Designing a minibinder against an actinomycete carrier domain

The target was a carrier domain-containing protein from Actinomycetes, and the binder was a 65-residue helical miniprotein. All the structures and binding effects described here were computed, and none was measured.

Target sequence: MLNDAHITDIVTSAIIDLLGDLHDEHDDIPLDATFAEVGLNSLMLARLVIALETEVGVDPFTGDRSIVDVHTVRELVAVYAEVAGDEQSAALAR

Starting design: PSPRDRRRRARIEAIADAVWDAHPELARRSGFTRREFRDTLADLGMEAGLSDRRVIELARMVLAL

Modelled complex:
């Protein structure tokens, strides 16, 4: 079962993996930072989206939702949590 | 790398180049070189086994950001 805390861990761990040696292991990823502020460019964001699709099991960017409208780490977590929660609710209603 | 892998990578590179060339203003604003864009999309497409459609979508997304 995926909850907000679990998705936050998945997202922040994936960002840490992308940053590699640039990330200080003593610093948390600031959730209210923009992607640029944490050091992610758009090519790294493409890699992140693919990694999160695999790890969370959903793709929130298939319709009229665009990553261009997501600016912070917290917003990214919220998008994945919302979509993952919707799929879980649909599964339970069956 | 196998001949099949070389052909697939070349096709992904061609897709990235085509998207880049189709959006000159976005490419200029992106701050990337053509080579960075092409090579990174090709690496990702091979690593993740992306379809042509997915490569196009990601290339457009990268330039839109």
């Amino acid at each position: 079962m995926l909850n907000d805390a679990h998705i936050t861990d998945i997202v922040t761990s994936a960002i840490i993996d992308l940053l590699g040696d640039l990330h200080d292991e003593h610093d948390d990823i600031p959730l209210d930072a923009t992607f640029a502020e944490v050091g992610l460019n758009s090519l790294m964001l493409a890699r992140l989206v693919i990694a999160l699709e695999t790890e969370v099991g959903v793709d929130p960017f298939t319709g009229d939702r665009s990553i261009v409208d997501v600016h912070t780490v917290r917003e990214l977590v919220a998008v994945y949590a919302e979509v993952a929660g919707d799929e879980q609710s649909a599964a339970l209603a069956r | 790398p196998s001949p099949r892998d070389r052909r697939r990578r070349a096709r992904i590179e061609a897709i990235a180049d085509a998207v880049w060339d189709a959006h000159p203003e976005l490419a200029r604003r992106s701050g990337f070189t053509r080579r960075e864009f092409r090579d990174t999309l090709a690496d990702l497409g091979m690593e993740a086994g992306l379809s042509d459609r997915r490569v196009i979508e990601l290339a457009r997304m990268v330039l839109a950001l």

The starting design rested its third and fourth helices against the target. Binder residues Thr40, Leu44, Leu58, Met61 and Val62 covered a largely hydrophobic surface formed by the target's Leu43, Ala46, Ile50 and Ile67. The binder's Phe32, in a loop, lay against target Asn41, Ser42 and Leu43, and its terminal Leu65 met Ser42, Leu45, Ile67 and Val68. Salt bridges joined binder Glu47 to target Arg47, and binder Arg54 to target Glu53 and Asp59.

Each variant was built on the best design so far, called the template, and compared with it. Edits always refer to binder residues.

1. With Leu58→Phe, in the fourth helix, the binder was predicted to hold the target more loosely. Leucine had rested on the target's Ile50, and the ring reached Ala46 and Val49 as well. Touching more surface did not help, perhaps because a rigid ring fitted this space less comfortably.

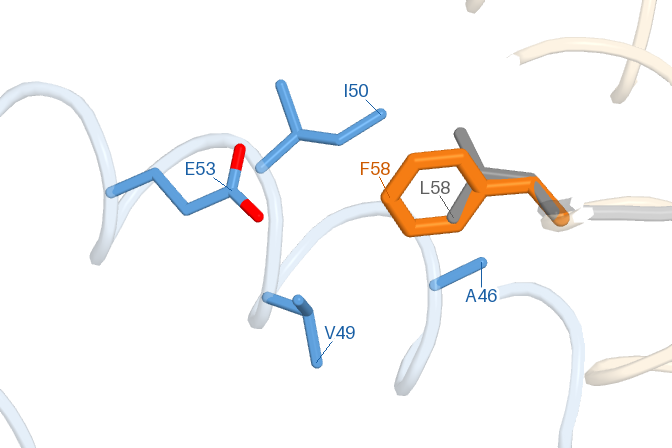
Leu58→Phe beside target Ala46, Val49, Ile50 and Glu53, with the old side chain gray, the new one orange and target residues blue. Only one of the repeated predictions is pictured each time, with dashes for its possible hydrogen bonds; the text goes by what most predictions agree on, which may be fewer bonds.

2. In the modelling, Leu58→Met appeared to compromise binding. Methionine is hydrophobic too, but no reliable pose emerged to show whether it kept leucine's contact with target Ile50. Together with the phenylalanine result, this suggested that leucine's compact, branched shape mattered.

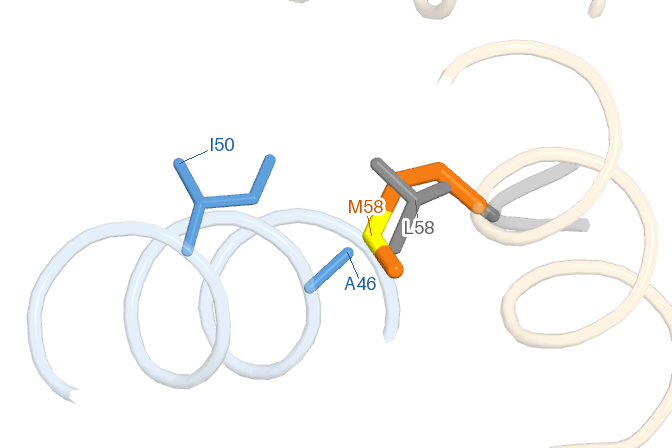
Leu58→Met with target Ala46 and Ile50.

3. For Phe37→Tyr with Met61→Leu, the predicted effect was strongly unfavorable. Phe37, in the third helix, had only grazed target Leu43, while Met61, in the fourth, had lain against Ala46 and Ile67. The variant's placement was uncertain, and neither the added hydroxyl nor the shorter side chain could be singled out.

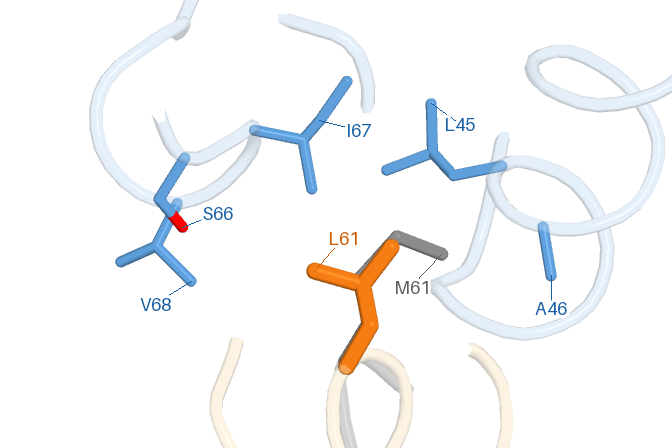
Met61→Leu, laid onto the earlier design's pose, with target Leu45, Ala46, Ser66, Ile67 and Val68.

4. Carrying Leu44→Gln and Ala64→Tyr, the binder was expected to bind much more loosely. Leu44 had sat centrally against target Ala46, Arg47 and Ile50, whereas Ala64 just brushed Val68. No dependable pose was found. A polar amide on that greasy patch is a plausible cause, but so is the bulky tyrosine.

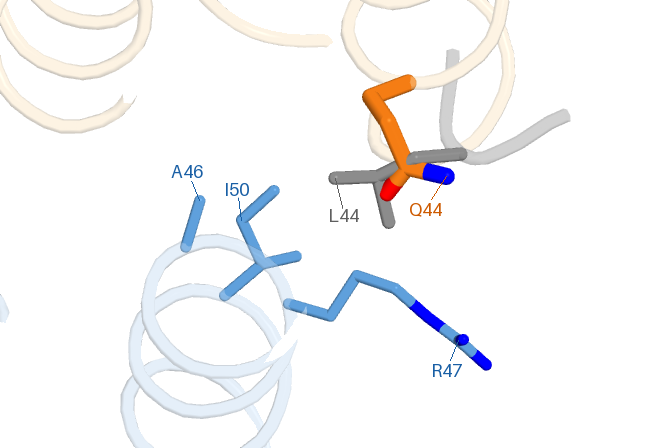
Leu44→Gln with target Ala46, Arg47 and Ile50.

5. Phe32→Leu with Arg54→Lys appeared to boost predicted binding, and this variant became the template. Lysine kept arginine's salt bridges to target Glu53 and Asp59. Leucine still touched target Leu43 but gave up Asn41 and Ser42, and binder Val62 lost its backbone hydrogen bond to Ser42. These contacts did not explain the gain, and neither edit could be credited alone.

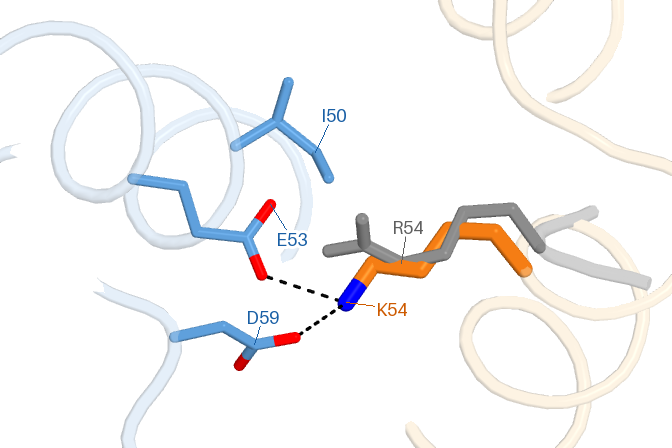
Arg54→Lys with target Ile50, Glu53 and Asp59.

6. The computed verdict on Thr40→Trp, in the third helix, was strongly unfavorable. Tryptophan kept threonine's contact with target Leu43 and added Ala46, but binder Leu44 came away from Ala46 and Ile50. Binder Lys54 and Met61 picked up target Ile50 and Val49 respectively, while binder Glu57 drew near the like-charged Asp59. The large ring seemed to shift the whole fit.

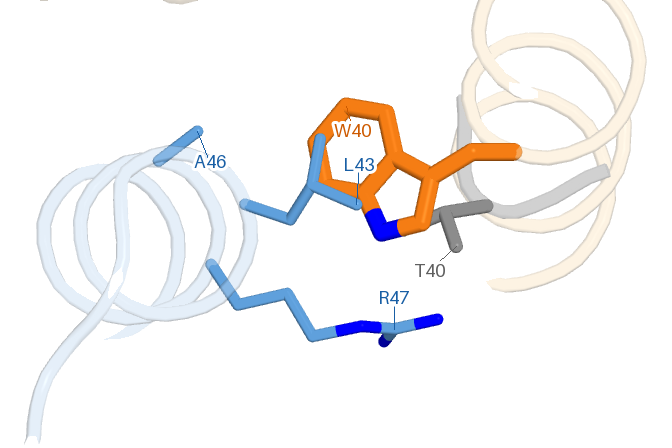
Thr40→Trp with target Leu43, Ala46 and Arg47.

7. On the current template, Leu58→Phe gave a binder predicted to bind far more loosely. Here leucine already touched both Ala46 and Ile50 of the target. The ring added Val49, but binder Leu44 lost Ala46, which suggested that the extra bulk came at a neighbor's expense.

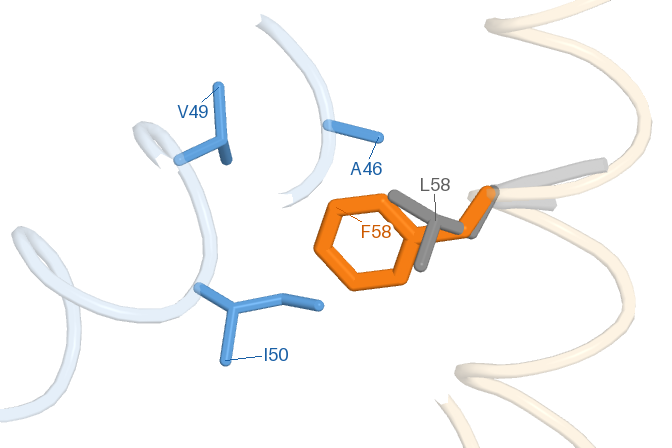
Leu58→Phe with target Ala46, Val49 and Ile50.

8. In the calculations, Ala48→Ser appeared neutral, so the template stayed as it was. Both side chains only skimmed target Ile50 from the third helix, and binder Leu58's loss of contact with Ala46 carried no evident cost. This edge position seemed to tolerate a small polar group.

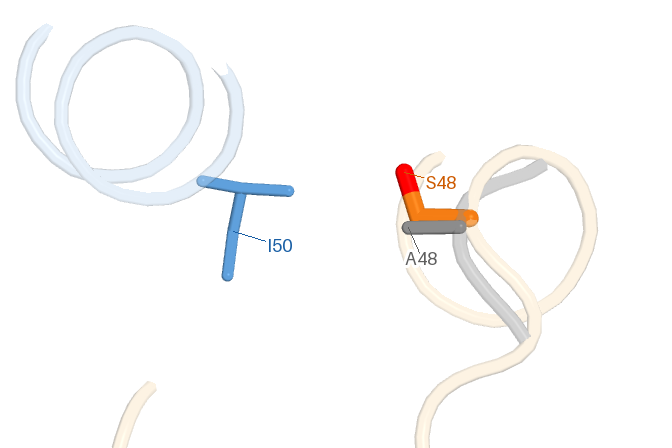
Ala48→Ser with target Ile50.

9. For Lys54→Glu, the prediction was sharply unfavorable. Lysine had paired with the target's acidic Glu53 and Asp59, and the variant could not be placed with confidence. Reversing the charge probably turned attraction into repulsion.

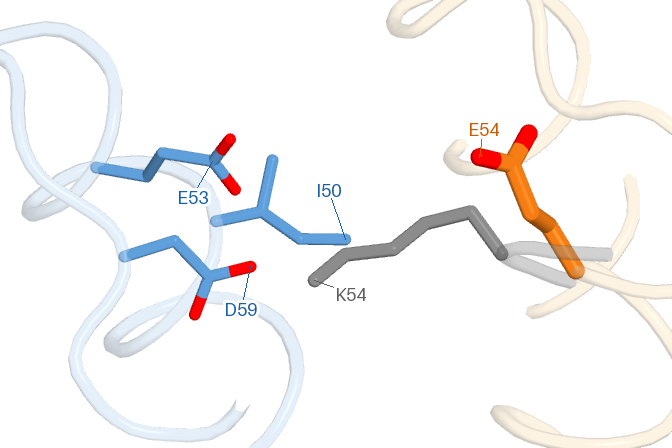
Lys54→Glu with target Ile50, Glu53 and Asp59.

10. With Thr40→Lys, the binder was modelled as binding much more loosely. Lysine still touched target Leu43, but binder Leu32 and Val62 lost that residue, and Leu44 lost Ala46. Binder Ala48 and Met61 gained target Ile50 and Val49 respectively, and binder Glu57 again approached Asp59. As with tryptophan, a longer side chain seemed to unsettle the packing, and a positive charge near target Arg47 may have added to the cost.

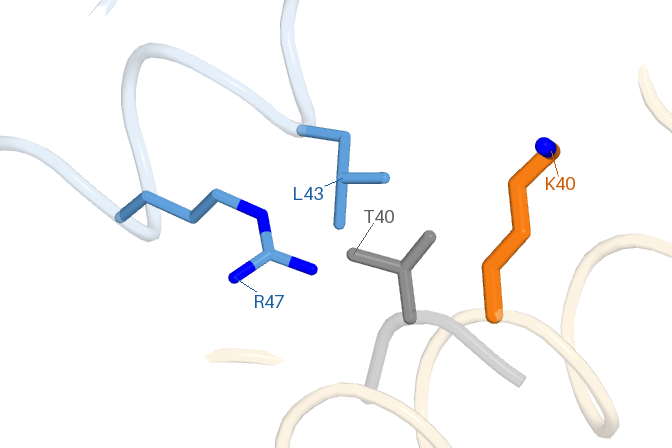
Thr40→Lys with target Leu43 and Arg47.

11. By the computation, Glu57→Arg appeared to boost binding, and it was carried forward. Glutamate, in the fourth helix, had made no lasting contact with the target. Arginine formed a salt bridge with the target's Asp59, hydrogen bonded to the backbone of its Phe61 and leaned on its Thr62. A long, positive side chain apparently suited this acidic loop.

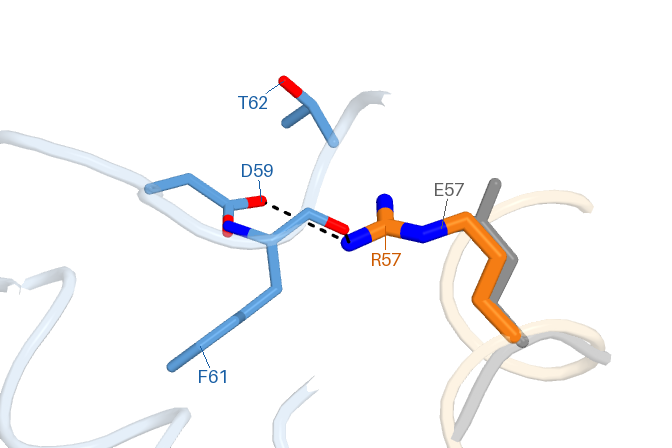
Glu57→Arg with target Asp59, Phe61 and Thr62.

12. The predicted effect of Glu47→Gln with Arg57→Ser was unfavorable. Neutral glutamine gave up the salt bridge to target Arg47, and short serine no longer reached target Asp59, Phe61 or Thr62. Either loss could have mattered, and this variant did not separate them.

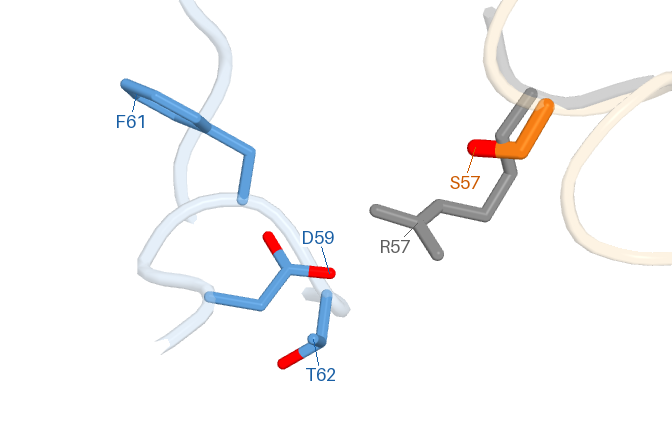
Arg57→Ser with target Asp59, Phe61 and Thr62.

13. Bearing Leu32→Lys and Leu65→Glu, the binder was predicted to grip the target far more loosely. Leu32 had touched target Leu43, and Leu65 had covered Ser42, Leu45 and Val68. No trustworthy pose resulted. Both edits put charge where a leucine had met hydrophobic surface, so either or both may have been responsible.

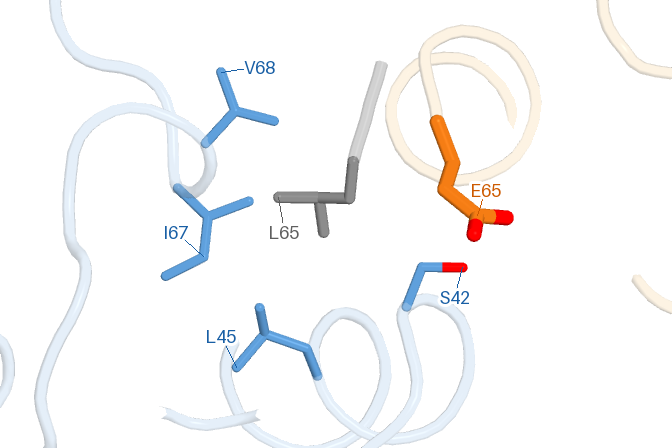
Leu65→Glu with target Ser42, Leu45, Ile67 and Val68.

14. In the modelling, Lys54→Gly appeared to compromise binding severely, and the pose was left in doubt. Glycine has no side chain to pair with target Glu53 and Asp59, and it also tends to destabilize helices. Alongside the glutamate result, this suggested that position 54 needed a positive charge, and that merely avoiding a negative one was not enough.

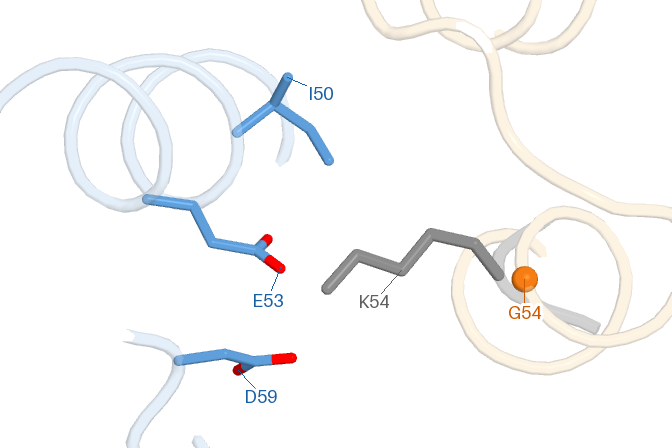
Lys54→Gly with target Ile50, Glu53 and Asp59.

15. Arg57→Phe came out as unfavorable in the prediction. The ring settled against target Phe61, but arginine's salt bridge, backbone hydrogen bond and contact with Thr62 were gone, and binder Leu58 slipped off target Ala46. Aromatic packing seemed a poor substitute for polar interactions at this loop.

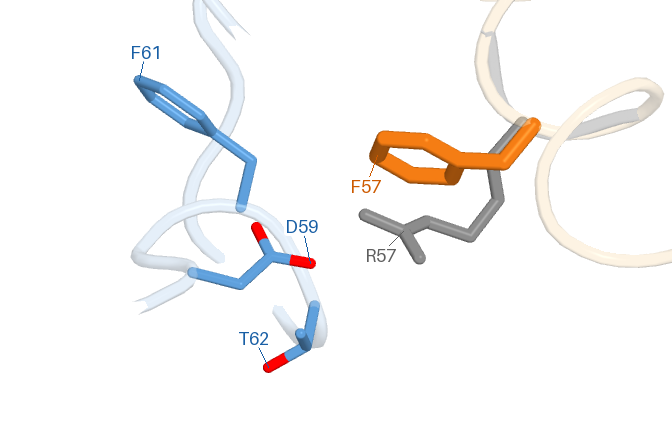
Arg57→Phe with target Asp59, Phe61 and Thr62.

16. With Leu32→Tyr and Arg57→Glu, the binder was expected to bind more loosely. Leucine had touched only target Leu43. Tyrosine packed against Asn41 and Leu43, hydrogen bonding to Asn41, Ser42 and the backbone of Ser42 and Leu43, and binder Val62 regained its backbone bond to Ser42. Glutamate, however, replaced the salt bridge to target Asp59 with a like-charge encounter. That may have outweighed any benefit from tyrosine, which was not tested alone.

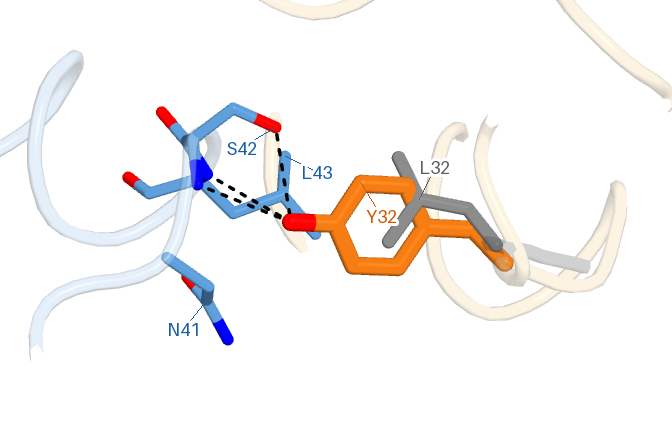
Leu32→Tyr with target Asn41, Ser42 and Leu43.

17. Leu32→Lys with Leu58→Pro appeared to compromise predicted binding badly. The leucines had covered target Leu43 and the Ala46 and Ile50 patch respectively, and the variant had no convincing pose. Proline probably disrupted the fourth helix, though lysine may have contributed too.

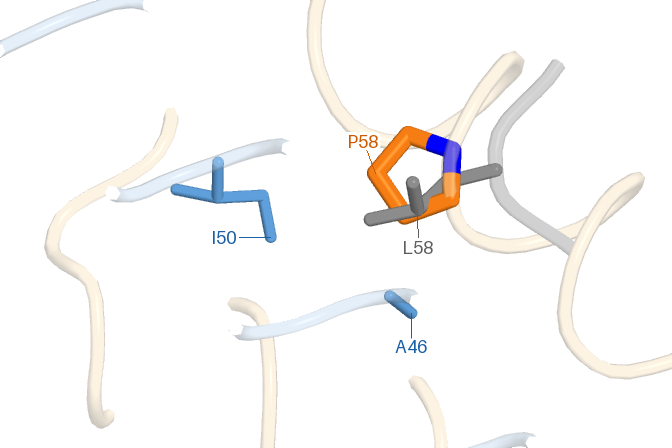
Leu58→Pro with target Ala46 and Ile50.

18. For Thr40→Glu with Leu50→Met, the computed effect was unfavorable. Glutamate stayed against target Leu43 and added a salt bridge to Arg47, while methionine, in a binder loop, kept leucine's contact with target Ile50. The contacts did not account for the decline, and it could not be assigned to either edit.

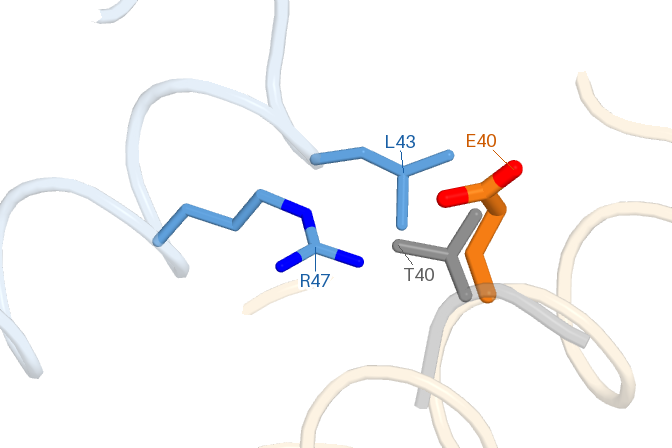
Thr40→Glu with target Leu43 and Arg47.

19. With Leu32→His, the binder was predicted to hold the target more tightly, and this variant became the template. Histidine kept the contact with target Leu43, added Asn41 and hydrogen bonded to Ser42, while binder Val62 recovered its backbone bond to Ser42. A ring able to both pack and hydrogen bond seemed to suit this partly polar spot, consistent with the contacts tyrosine had made.

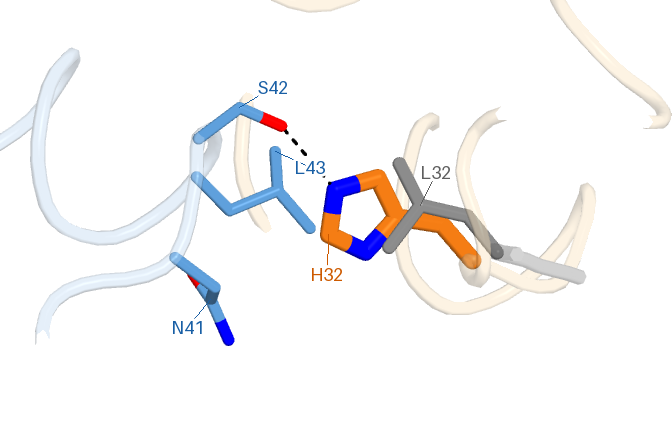
Leu32→His with target Asn41, Ser42 and Leu43.

That last variant was the best design overall. It differed from the start by Phe32→His, Arg54→Lys and Glu57→Arg, and it was predicted to bind far better, with a confidently modelled interface.

Final design: PSPRDRRRRARIEAIADAVWDAHPELARRSGHTRREFRDTLADLGMEAGLSDRKVIRLARMVLAL

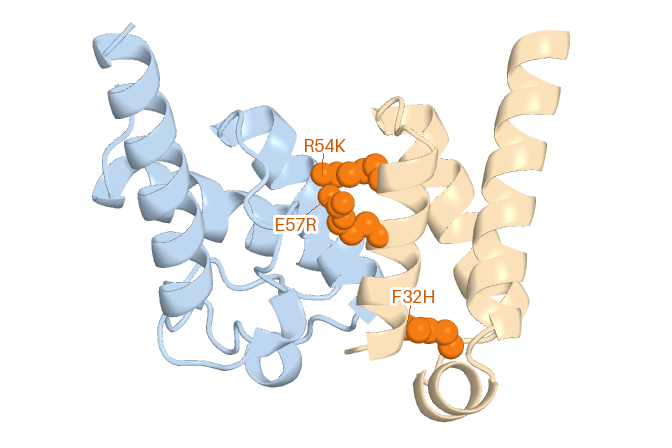
The final complex, with the target pale blue, the binder pale orange and the side chains that differ from the start as orange spheres.

For this target, the predictions favor a closely fitted hydrophobic center. In the final design, binder Leu44, Leu50, Leu58 and Met61 covered the surface around target Ala46, Ile50 and Ile67. Binder Glu36, Thr40 and Val62 lay against target Leu43, and Leu65 covered Ser42, Leu45, Ile67 and Val68. Leucine was preferred to phenylalanine or methionine at position 58, and the small threonine to tryptophan or lysine at 40. The case for keeping Leu44, Leu50, Met61 and Leu65 is less direct, since each was changed only alongside another edit.

Around that center, the predictions favor complementary polar groups. Binder position 54 called for a positive side chain facing target Glu53 and Asp59. Arginine did best at 57, although the final model showed only its packing on target Thr62, so its salt bridge is less certain. Binder Glu47 paired with target Arg47, and histidine at 32 offered both packing and a hydrogen bond around target Asn41, Ser42 and Leu43.

The modelling argues against extra bulk at binder positions 40 and 58 and against acidic side chains near target Asp59. More tentatively, it discourages glycine or proline in the fourth helix and charged replacements for leucines that meet hydrophobic surface. Added contacts alone were a poor guide to predicted binding, especially when neighboring residues lost theirs.